Antibody Fv designs against a Sel1 repeat family protein

A glutamate at the end of a helix, set between a lysine and a short loop, is the most distinctive residue of this site on a Sel1 repeat family protein from Bacteroidota. The binder is an antibody Fv. All structures and binding outcomes described here come from computation, not measurement.

Target: MTLDQFNQSLTQAQPPADVHPVLQALWYDANGNWAHAHEIAQSQEGNQPYDHLHAYLHRKEGDRFNANYWYRRAGATFFNGSLDEEWKQLVQNYCRG

Starting design: VH: EVKLQESGPGLVAPSQSLSITCTVSGFSLTSYVVNWVRQPPGKGLEWLGMIYSRGGKYYNSALKSRLSISKDNSKSQVFLKMNSLQTDDTARYYCARDELVDGRRVMDYWGQGTSVTVSS VL: DIELTQSPASLAVSLGQRATISCRASKSDDFLIFPMIFWYQQKPGQPPKLLIYLTSNRASGVPDRFWGSGSGTDFTLNIHPVEEEDAATYYCQHQFLEITTFGAGTKLEIK

In silico complex, binder last:
């Protein structure tokens, strides 16, 4: 799925079916459904993409302690930028072109 | 019954700070997002910012340097502070709770708003 | 960053006729985010009320004489037949992540 196709999907009723689950979580997050995005992040603890998503979600809700824990688990530094910058970076990791 | 009620100073001098309290009932601030929105007299709605259940805060970029949102979960209160007031900050100030409708976050519950006039 | 332009700024419509309110979205060129449009009604002296979510879905309790449509960057709210109680200001709204943007509003008067 290209980045443009994913961005177009944000206005649809459901996330794209045939994409990485982390990308589906970022779809839910963009639409304000933090709870569903968080369920996806929790579904594979110890899997780096899921742990990074997990850290991001805790950072946005204001839970710095848990955000730091999950950044460390993901082997990433605590993101130094806006939430929309991190969302865009995570989305681009799973889109073609 | 979900209720939100704003209370503020009514009249404030230019260059001073505004403090408004949103008191909520019928839900817990530990479970819901609250937004602040203002409306100058005869003009449109302007979103100011929001606070997550766990305290993460986000602001309108044009106003970010002057805004502060906080809350006290035990008192069921959300606070808006705005510094360096000018006359064009005269408005009705609302708090609004988000709700999920078909998996999308919307501002579904609003307070009545409180009028703030910035004048000498 | 999406900016919303509503037109007209105001309109006067006879009872029983159709009111059509437009919302046009423009985009920042930094990232291609498509508009997710919501409509709010605000009657004088009252807070705003959600009317339409995601372009065309009516909120609970909203009569079927209200409907939304649109795609891409061009969206409309339609009211038919217009009733006396519909005198209000109507706002389109976009939300992405934590950020909310409102259009400037369209005032509907009954003539």
């Amino acid at each position: 799925m290209t980045l443009d196709q994913f961005n177009q999907s944000l206005t649809q009723a459901q996330p794209p079916a045939d994409v990485h689950p982390v990308l589906q979580a970022l779809w839910y997050d963009a639409n304000g459904n933090w709870a569903h995005a968080h369920e996806i992040a929790q579904s594979q603890e110890g899997n780096q993409p899921y742990d990074h998503l997990h850290a991001y979600l805790h950072r946005k809700e204001g839970d710095r302690f848990n955000a730091n824990y999950w950044y460390r688990r993901a082997g990433a530094t605590f993101f130094n930028g806006s939430l929309d910058e991190e969302w865009k970076q995570l989305v681009q990791n799973y889109c073609r072109g | 019954e979900v209720k939100l009620q704003e209370s503020g100073p009514g009249l404030v001098a230019p260059s001073q700070s505004l403090s408004i309290t949103c008191t909520v009932s019928g839900f817990s601030l530990t479970s819901y997002v609250v937004n602040w929105v203002r409306q100058p007299p005869g003009k449109g709605l302007e979103w100011l910012g929001m606070i997550y259940s766990r305290g993460g805060k986000y602001y309108n970029s044009a106003l970010k340097s002057r805004l502060s949102i906080s809350k006290d979960n035990s008192k069921s209160q959300v606070f808006l502070k705005m510094n360096s007031l000018q006359t064009d900050d005269t408005a009705r100030y609302y708090c609004a709770r988000d709700e999920l409708v078909d998996g999308r976050r919307v501002m579904d519950y609003w307070g009545q708003g409180t009028s703030v006039t910035v004048s000498s | 960053d999406i900016e919303l332009t509503q037109s007209p700024a105001s309109l006067a419509v006879s009872l029983g006729q159709r009111a059509t309110i437009s919302c046009r979205a423009s985009k920042s060129d930094d990232f291609l985010i498509f508009p997710m449009i919501f409509w709010y009604q605000q009657k004088p002296g009252q807070p705003p009320k959600l009317l339409i979510y995601l372009t065309s879905n009516r909120a609970s309790g909203v009569p079927d004489r209200f409907w939304g449509s649109g795609s891409g960057t061009d969206f409309t709210l339609n009211i038919h037949p217009v009733e006396e109680e519909d005198a209000a200001t109507y706002y389109c709204q976009h939300q992405f992540l934590e950020i909310t943007t409102f259009g400037a509003g369209t005032k509907l008067e009954i003539k």

Binder residues are marked HC (heavy chain) or LC (light chain) and numbered sequentially along each chain, not by an antibody numbering scheme. Residues without a chain label belong to the target.

The glutamate is Glu61. In the starting design, CDR-H2 lies against it and nearby Lys60 and Asp63. CDR-H3 reaches Trp27, Asn31 and the backbone around Leu10, while the light chain covers the helix running from Asn7 to Thr11 and the one bearing Leu83, Asp84 and Trp87. Each trial modifies the best design so far, the incumbent, and is compared with it.

In trial 1, LC Pro35→Arg, applied to the starting design, yields a looser predicted binder. The proline, in CDR-L1, only grazes Thr11, and the variant cannot be placed on the target with confidence. So marginal a contact explains little, though proline may help shape the loop. The starting design stays.

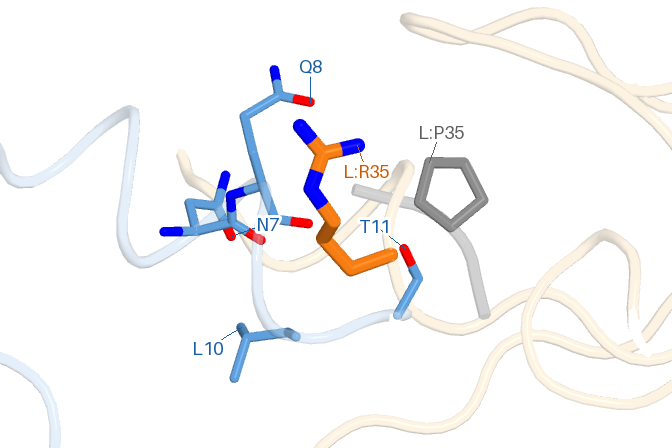
LC Pro35→Arg near Asn7, Gln8, Leu10 and Thr11, with the old side chain gray, the new one orange and target residues blue, as in all close-ups. These views use one predicted model apiece and draw its polar contacts as dashes; the text goes by what most predictions agree on, which may be fewer bonds.

According to the structural model, trial 2, HC Tyr52→Arg/LC Ile99→Thr, increases binding. In CDR-H2, the tyrosine rests against Lys60 and Glu61. Arginine keeps that packing and forms a salt bridge with Glu61, but brings its positive charge close to Lys60. HC Ser53 and HC Arg54 gain hydrogen bonds to Glu61, while CDR-L3 loses contacts with Ala30. Neither residue at LC 99, in CDR-L3, touches the target steadily. The gain cannot be assigned to either replacement, and both enter the incumbent.

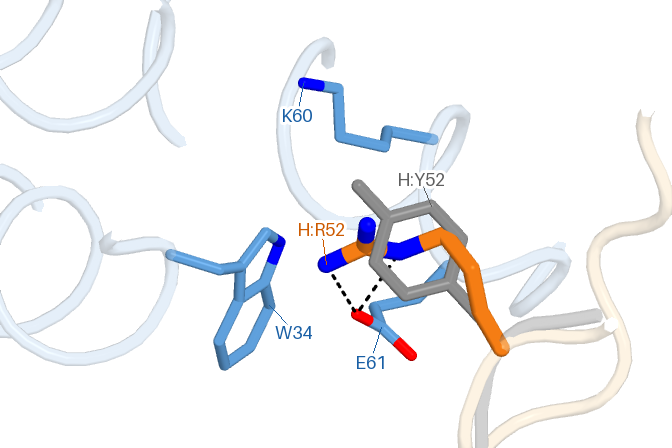
HC Tyr52→Arg with Trp34, Lys60 and Glu61.

The HC Arg54→Lys variant of trial 3 is predicted to bind less avidly than the incumbent. Lysine preserves this CDR-H2 position's packing on Glu61 and Asp63 and its salt bridge with Asp63. However, its backbone no longer hydrogen-bonds to Glu61, which also loses its salt bridge with HC Arg52 and its hydrogen bonds with HC Ser53. Positive charge alone seems insufficient, and arginine's broad guanidinium group may seat the loop better. Arginine is kept.

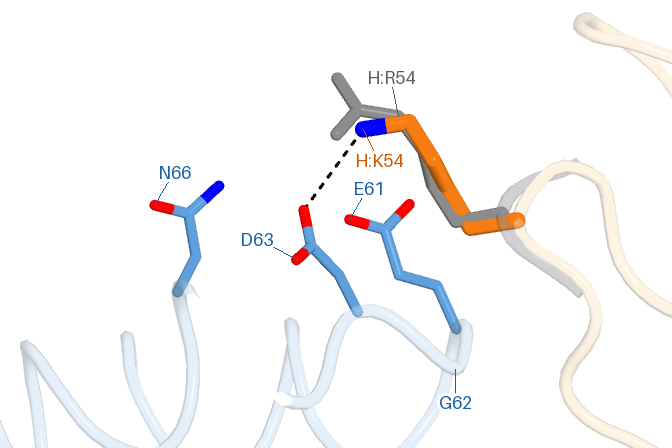
HC Arg54→Lys with Glu61, Gly62, Asp63 and Asn66.

In trial 4, the HC Ser53→Pro variant, the binder's predicted hold on the target is stronger. Serine hydrogen-bonds to Glu61 through both backbone and side chain, whereas proline can donate no hydrogen bond and merely brushes it. The contacts do not account for the gain. Proline may instead stiffen CDR-H2 in a useful shape, and it joins the incumbent.

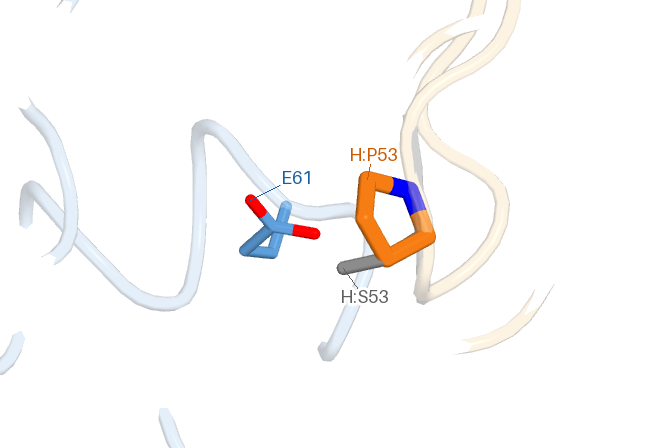
HC Ser53→Pro beside Glu61.

Trial 5 sets LC Phe96→Lys against the incumbent, and its computed binding is superior. This CDR-L3 position gives up aromatic packing on Trp87 and lies against Asp84 instead. A positive side chain plausibly suits that acidic neighbor, although no salt bridge is seen. CDR-L1 contacts shift too: LC Phe34 picks up Leu10 and LC Met36 picks up Thr11, while LC Phe31 leaves Leu3 and Asn7. The benefit may partly reflect this rearrangement. The lysine is carried forward.

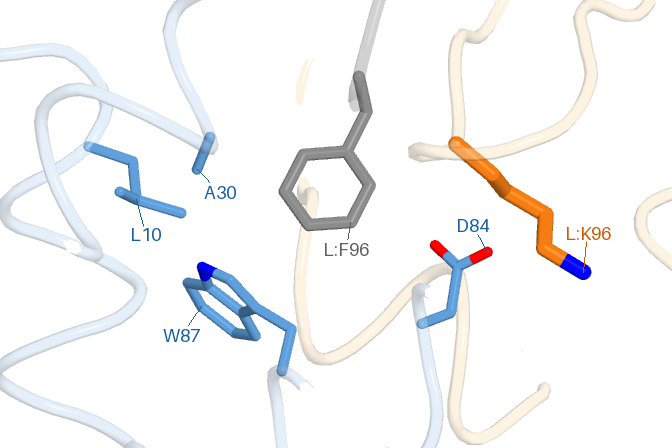
LC Phe96→Lys with Leu10, Ala30, Asp84 and Trp87.

When you put HC Tyr58→Phe into the binder in trial 6, predicted affinity falls sharply. This CDR-H2 tyrosine hydrogen-bonds to the backbone of Lys60 and leans on Leu83. With phenylalanine, no reliable binding arrangement emerges. The side chains differ only by the hydroxyl, which suggests that its bond to the target backbone is an important anchor. Tyrosine stays.

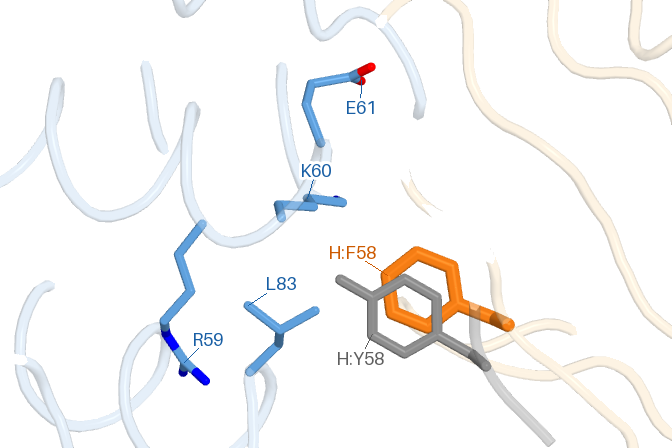
HC Tyr58→Phe with Arg59, Lys60, Glu61 and Leu83.

In trial 7, HC Arg52→Tyr yields a tighter binder in the model. Restoring the original residue sacrifices the salt bridge with Glu61 but keeps the packing on Lys60 and Glu61 and removes the like charge beside Lys60. HC Arg54 now hydrogen-bonds to the backbone of Glu61 and touches Gly62, while LC Met36 loses Thr11. A neutral ring appears to suit this pair of opposite charges better. That hints that LC Thr99 supplied the gain in trial 2, but the binder has changed elsewhere since then. Tyrosine returns to the incumbent.

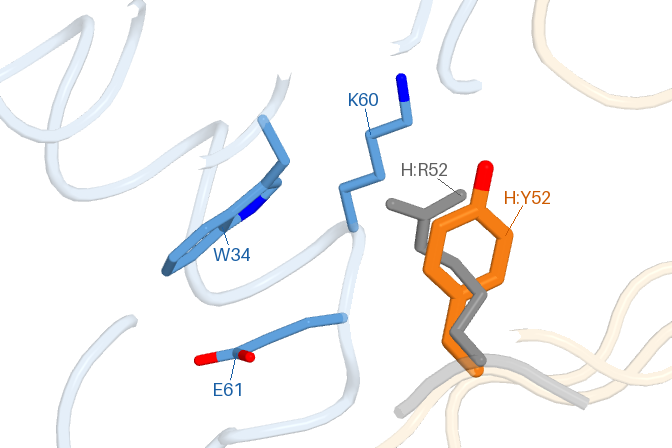
HC Arg52→Tyr with Trp34, Lys60 and Glu61.

The structural model indicates that trial 8, HC Tyr52→Glu/LC Lys96→Arg, greatly decreases binding. The incumbent packs these positions against Lys60 and Glu61, and against Asp84, respectively, but the variant has no dependable placement. Glutamate could be repelled by Glu61, and the bulkier arginine could fit poorly beside Asp84. The two effects cannot be separated, and neither replacement is kept.

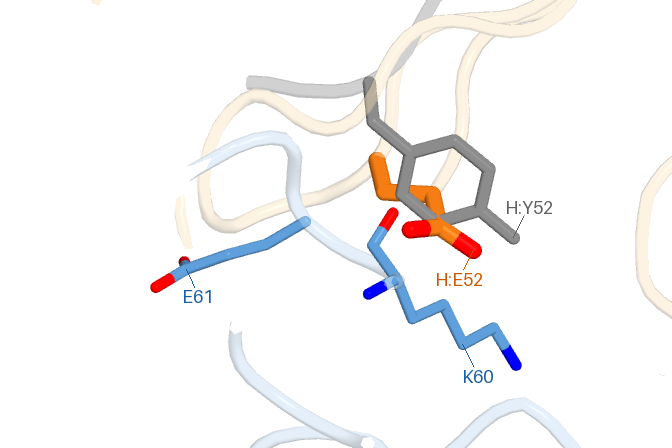
HC Tyr52→Glu with Lys60 and Glu61.

Trial 9's HC Pro53→Val/HC Gly56→Asp variant is expected to bind far less avidly than the incumbent. The proline hardly meets Glu61, while the glycine makes a backbone-to-backbone hydrogen bond with it. The model finds no convincing complex for the variant. Valine may relax the CDR-H2 turn, and aspartate adds bulk and negative charge near Glu61, so either could be responsible. Both are dropped.

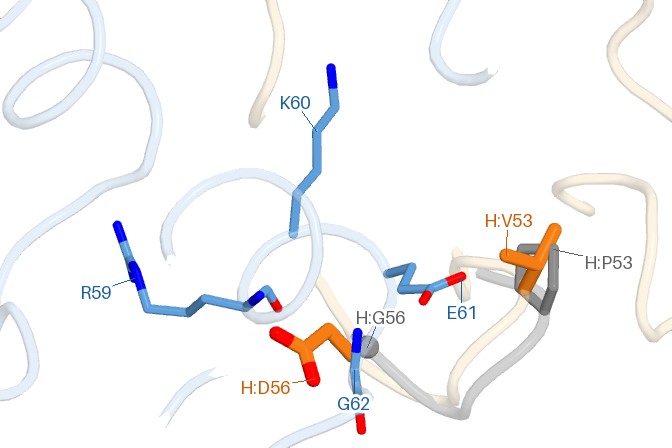
HC Pro53→Val/HC Gly56→Asp, laid onto the incumbent's pose, with Arg59, Lys60, Glu61 and Gly62.

With LC Phe34→Tyr/LC Pro35→Ser in trial 10, the binder's modelled hold is much weaker. In CDR-L1, the phenylalanine contacts Leu10 and Trp87, and the proline by now rests on Asn7. Tyrosine retains only Trp87, and serine makes no lasting contact. LC Phe31 gains packing on Leu3, Asn7 and Trp87, while HC Arg105 loses Gly32. Added polarity on a hydrophobic patch or a more flexible loop could each explain the decline. The incumbent stands.

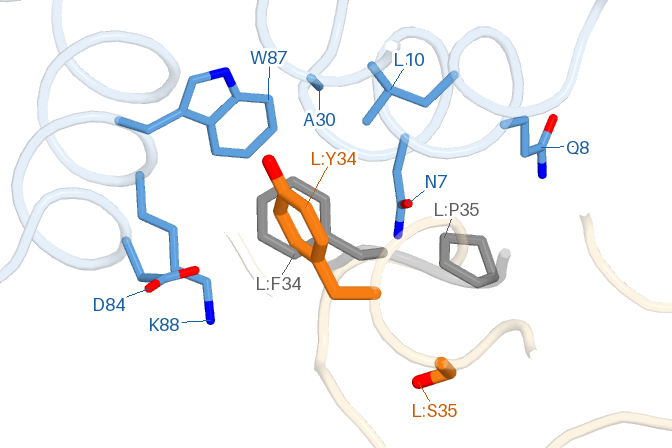
LC Phe34→Tyr/LC Pro35→Ser with Asn7, Leu10, Trp87 and neighboring target residues.

Set against the incumbent, trial 11's HC Tyr52→Gln/LC Phe34→Val variant shows far inferior predicted binding. It removes the ring lying on Lys60 and Glu61 along with the ring spanning Leu10 and Trp87, and its position on the target becomes uncertain. Lost packing surface is a reasonable explanation, though each replacement's share is unknown. Both rings are retained.

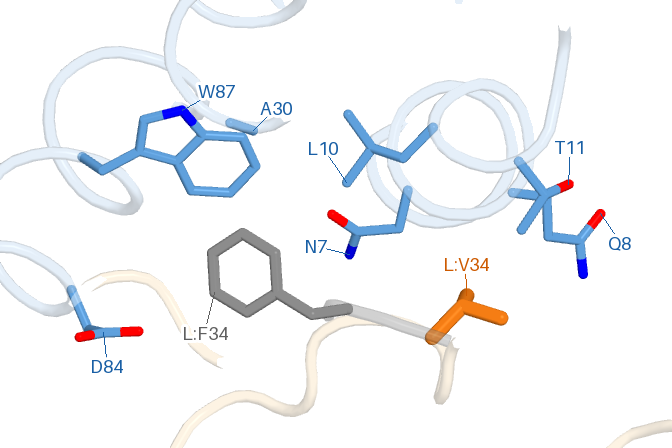
LC Phe34→Val with Leu10, Trp87 and surrounding target residues.

When HC Arg104→Val goes into the binder in trial 12, expected affinity drops steeply. From CDR-H3, the arginine hydrogen-bonds to the backbone of Leu10 and Gln12, packs against Trp27 and Asn31, and also hydrogen-bonds to Asn31. The valine variant yields no trustworthy complex. A short, nonpolar side chain presumably lacks both the reach and the donors to tie these parts of the target together. Arginine stays.

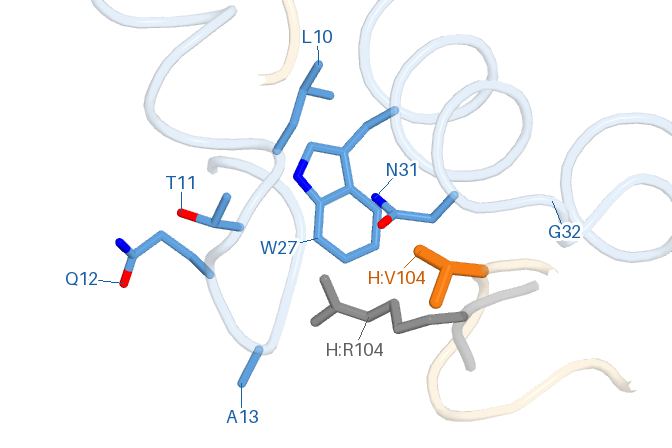
HC Arg104→Val, laid onto the incumbent's pose, with Leu10, Gln12, Trp27 and Asn31.

In trial 13, HC Arg54→Asn yields a far looser predicted binder. Arginine runs along Glu61, Gly62 and Asp63, bonding to the Glu61 backbone and forming a salt bridge with Asp63. With asparagine, the model cannot settle on a binding mode. Lysine keeps the charge and costs less in trial 3, while asparagine gives up charge and length, so both properties probably matter alongside arginine's shape. The replacement is rejected.

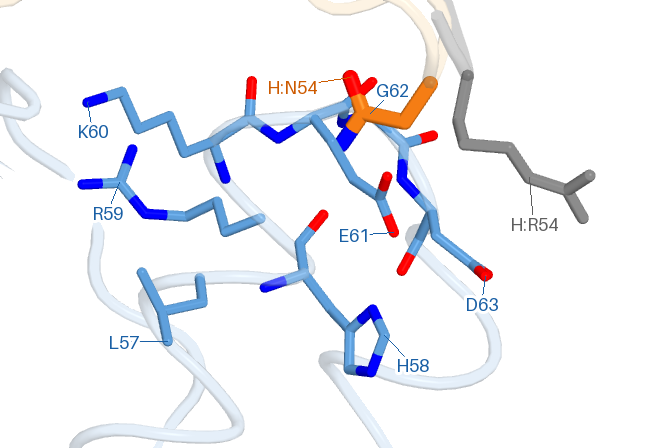
HC Arg54→Asn, laid onto the incumbent's pose, with Lys60, Glu61, Gly62 and Asp63.

According to the model, trial 14, HC Leu100→Pro/LC Leu97→Gln, strongly decreases binding. In CDR-H3, leucine lies on Gly32 and Asn33, whereas proline has no steady contact. In CDR-L3, glutamine keeps leucine's packing on Leu83, Asp84 and Trp87 and its backbone bond to Asp84. It trades packing on Asp29 for hydrogen bonds to Asp29, Tyr56 and Lys60. Other contacts form elsewhere, but HC Arg104 loses its bond to the Leu10 backbone. Proline may distort CDR-H3, or the new hydrogen bonds may not repay the cost of burying a polar group. Neither replacement is adopted.

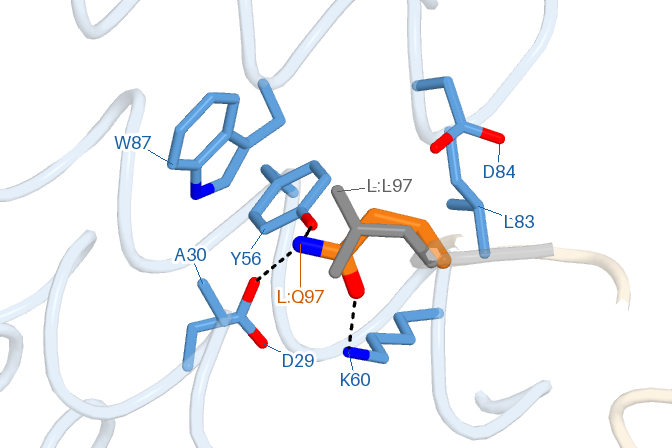
LC Leu97→Gln with Asp29, Tyr56, Lys60, Leu83, Asp84 and Trp87.

The HC Tyr58→His variant of trial 15 is predicted to bind much less avidly than the incumbent. In place of tyrosine's bond to the Lys60 backbone and packing on Leu83, there is no credible docked arrangement. Histidine can donate a hydrogen bond but is shorter. Together with phenylalanine in trial 6, this suggests that the position needs a donor at tyrosine's full reach. Tyrosine is kept.

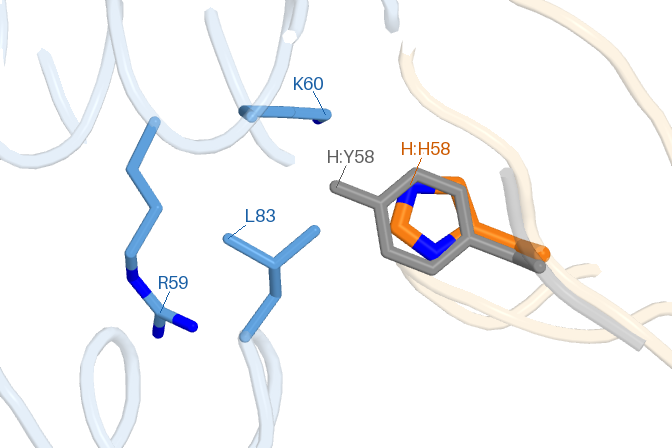
HC Tyr58→His with Arg59, Lys60 and Leu83.

The best design overall is that of trial 7, which differs from the start by HC Ser53→Pro/LC Phe96→Lys/LC Ile99→Thr. It is predicted to bind far better than the starting design, with a confidently modelled interface.

Final design: VH: EVKLQESGPGLVAPSQSLSITCTVSGFSLTSYVVNWVRQPPGKGLEWLGMIYPRGGKYYNSALKSRLSISKDNSKSQVFLKMNSLQTDDTARYYCARDELVDGRRVMDYWGQGTSVTVSS VL: DIELTQSPASLAVSLGQRATISCRASKSDDFLIFPMIFWYQQKPGQPPKLLIYLTSNRASGVPDRFWGSGSGTDFTLNIHPVEEEDAATYYCQHQKLETTTFGAGTKLEIK

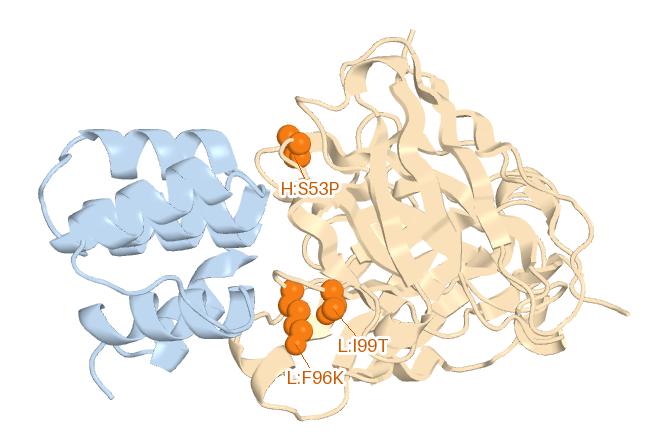
The whole final complex, with the target pale blue, the binder pale orange and the side chains that differ from the start as orange spheres.

Against this target, the predictions favor a CDR-H2 fitted closely to the stretch from Lys60 to Asp63. That means tyrosine at HC 52 over Lys60 and Glu61, proline at HC 53, arginine at HC 54 for Asp63, and tyrosine at HC 58 for the Lys60 backbone. HC Gly55 and HC Gly56 supply backbone bonds to Glu61. In CDR-H3, the predictions favor the long, hydrogen-bonding HC Arg104 between Leu10, Gln12 and Asn31, and in CDR-L3, lysine at LC 96 beside Asp84. Hydrophobic packing by LC Phe34, LC Leu97 and HC Leu100 also looks worth keeping, although these are tested only in paired replacements, as is LC Thr99.

The computed results argue against shortening HC Arg54 or HC Arg104, replacing HC Tyr58 even with a similar ring, or disturbing LC Pro35. They also caution against choosing a residue just for an extra salt bridge or hydrogen bond, since preferred designs here sometimes give those up.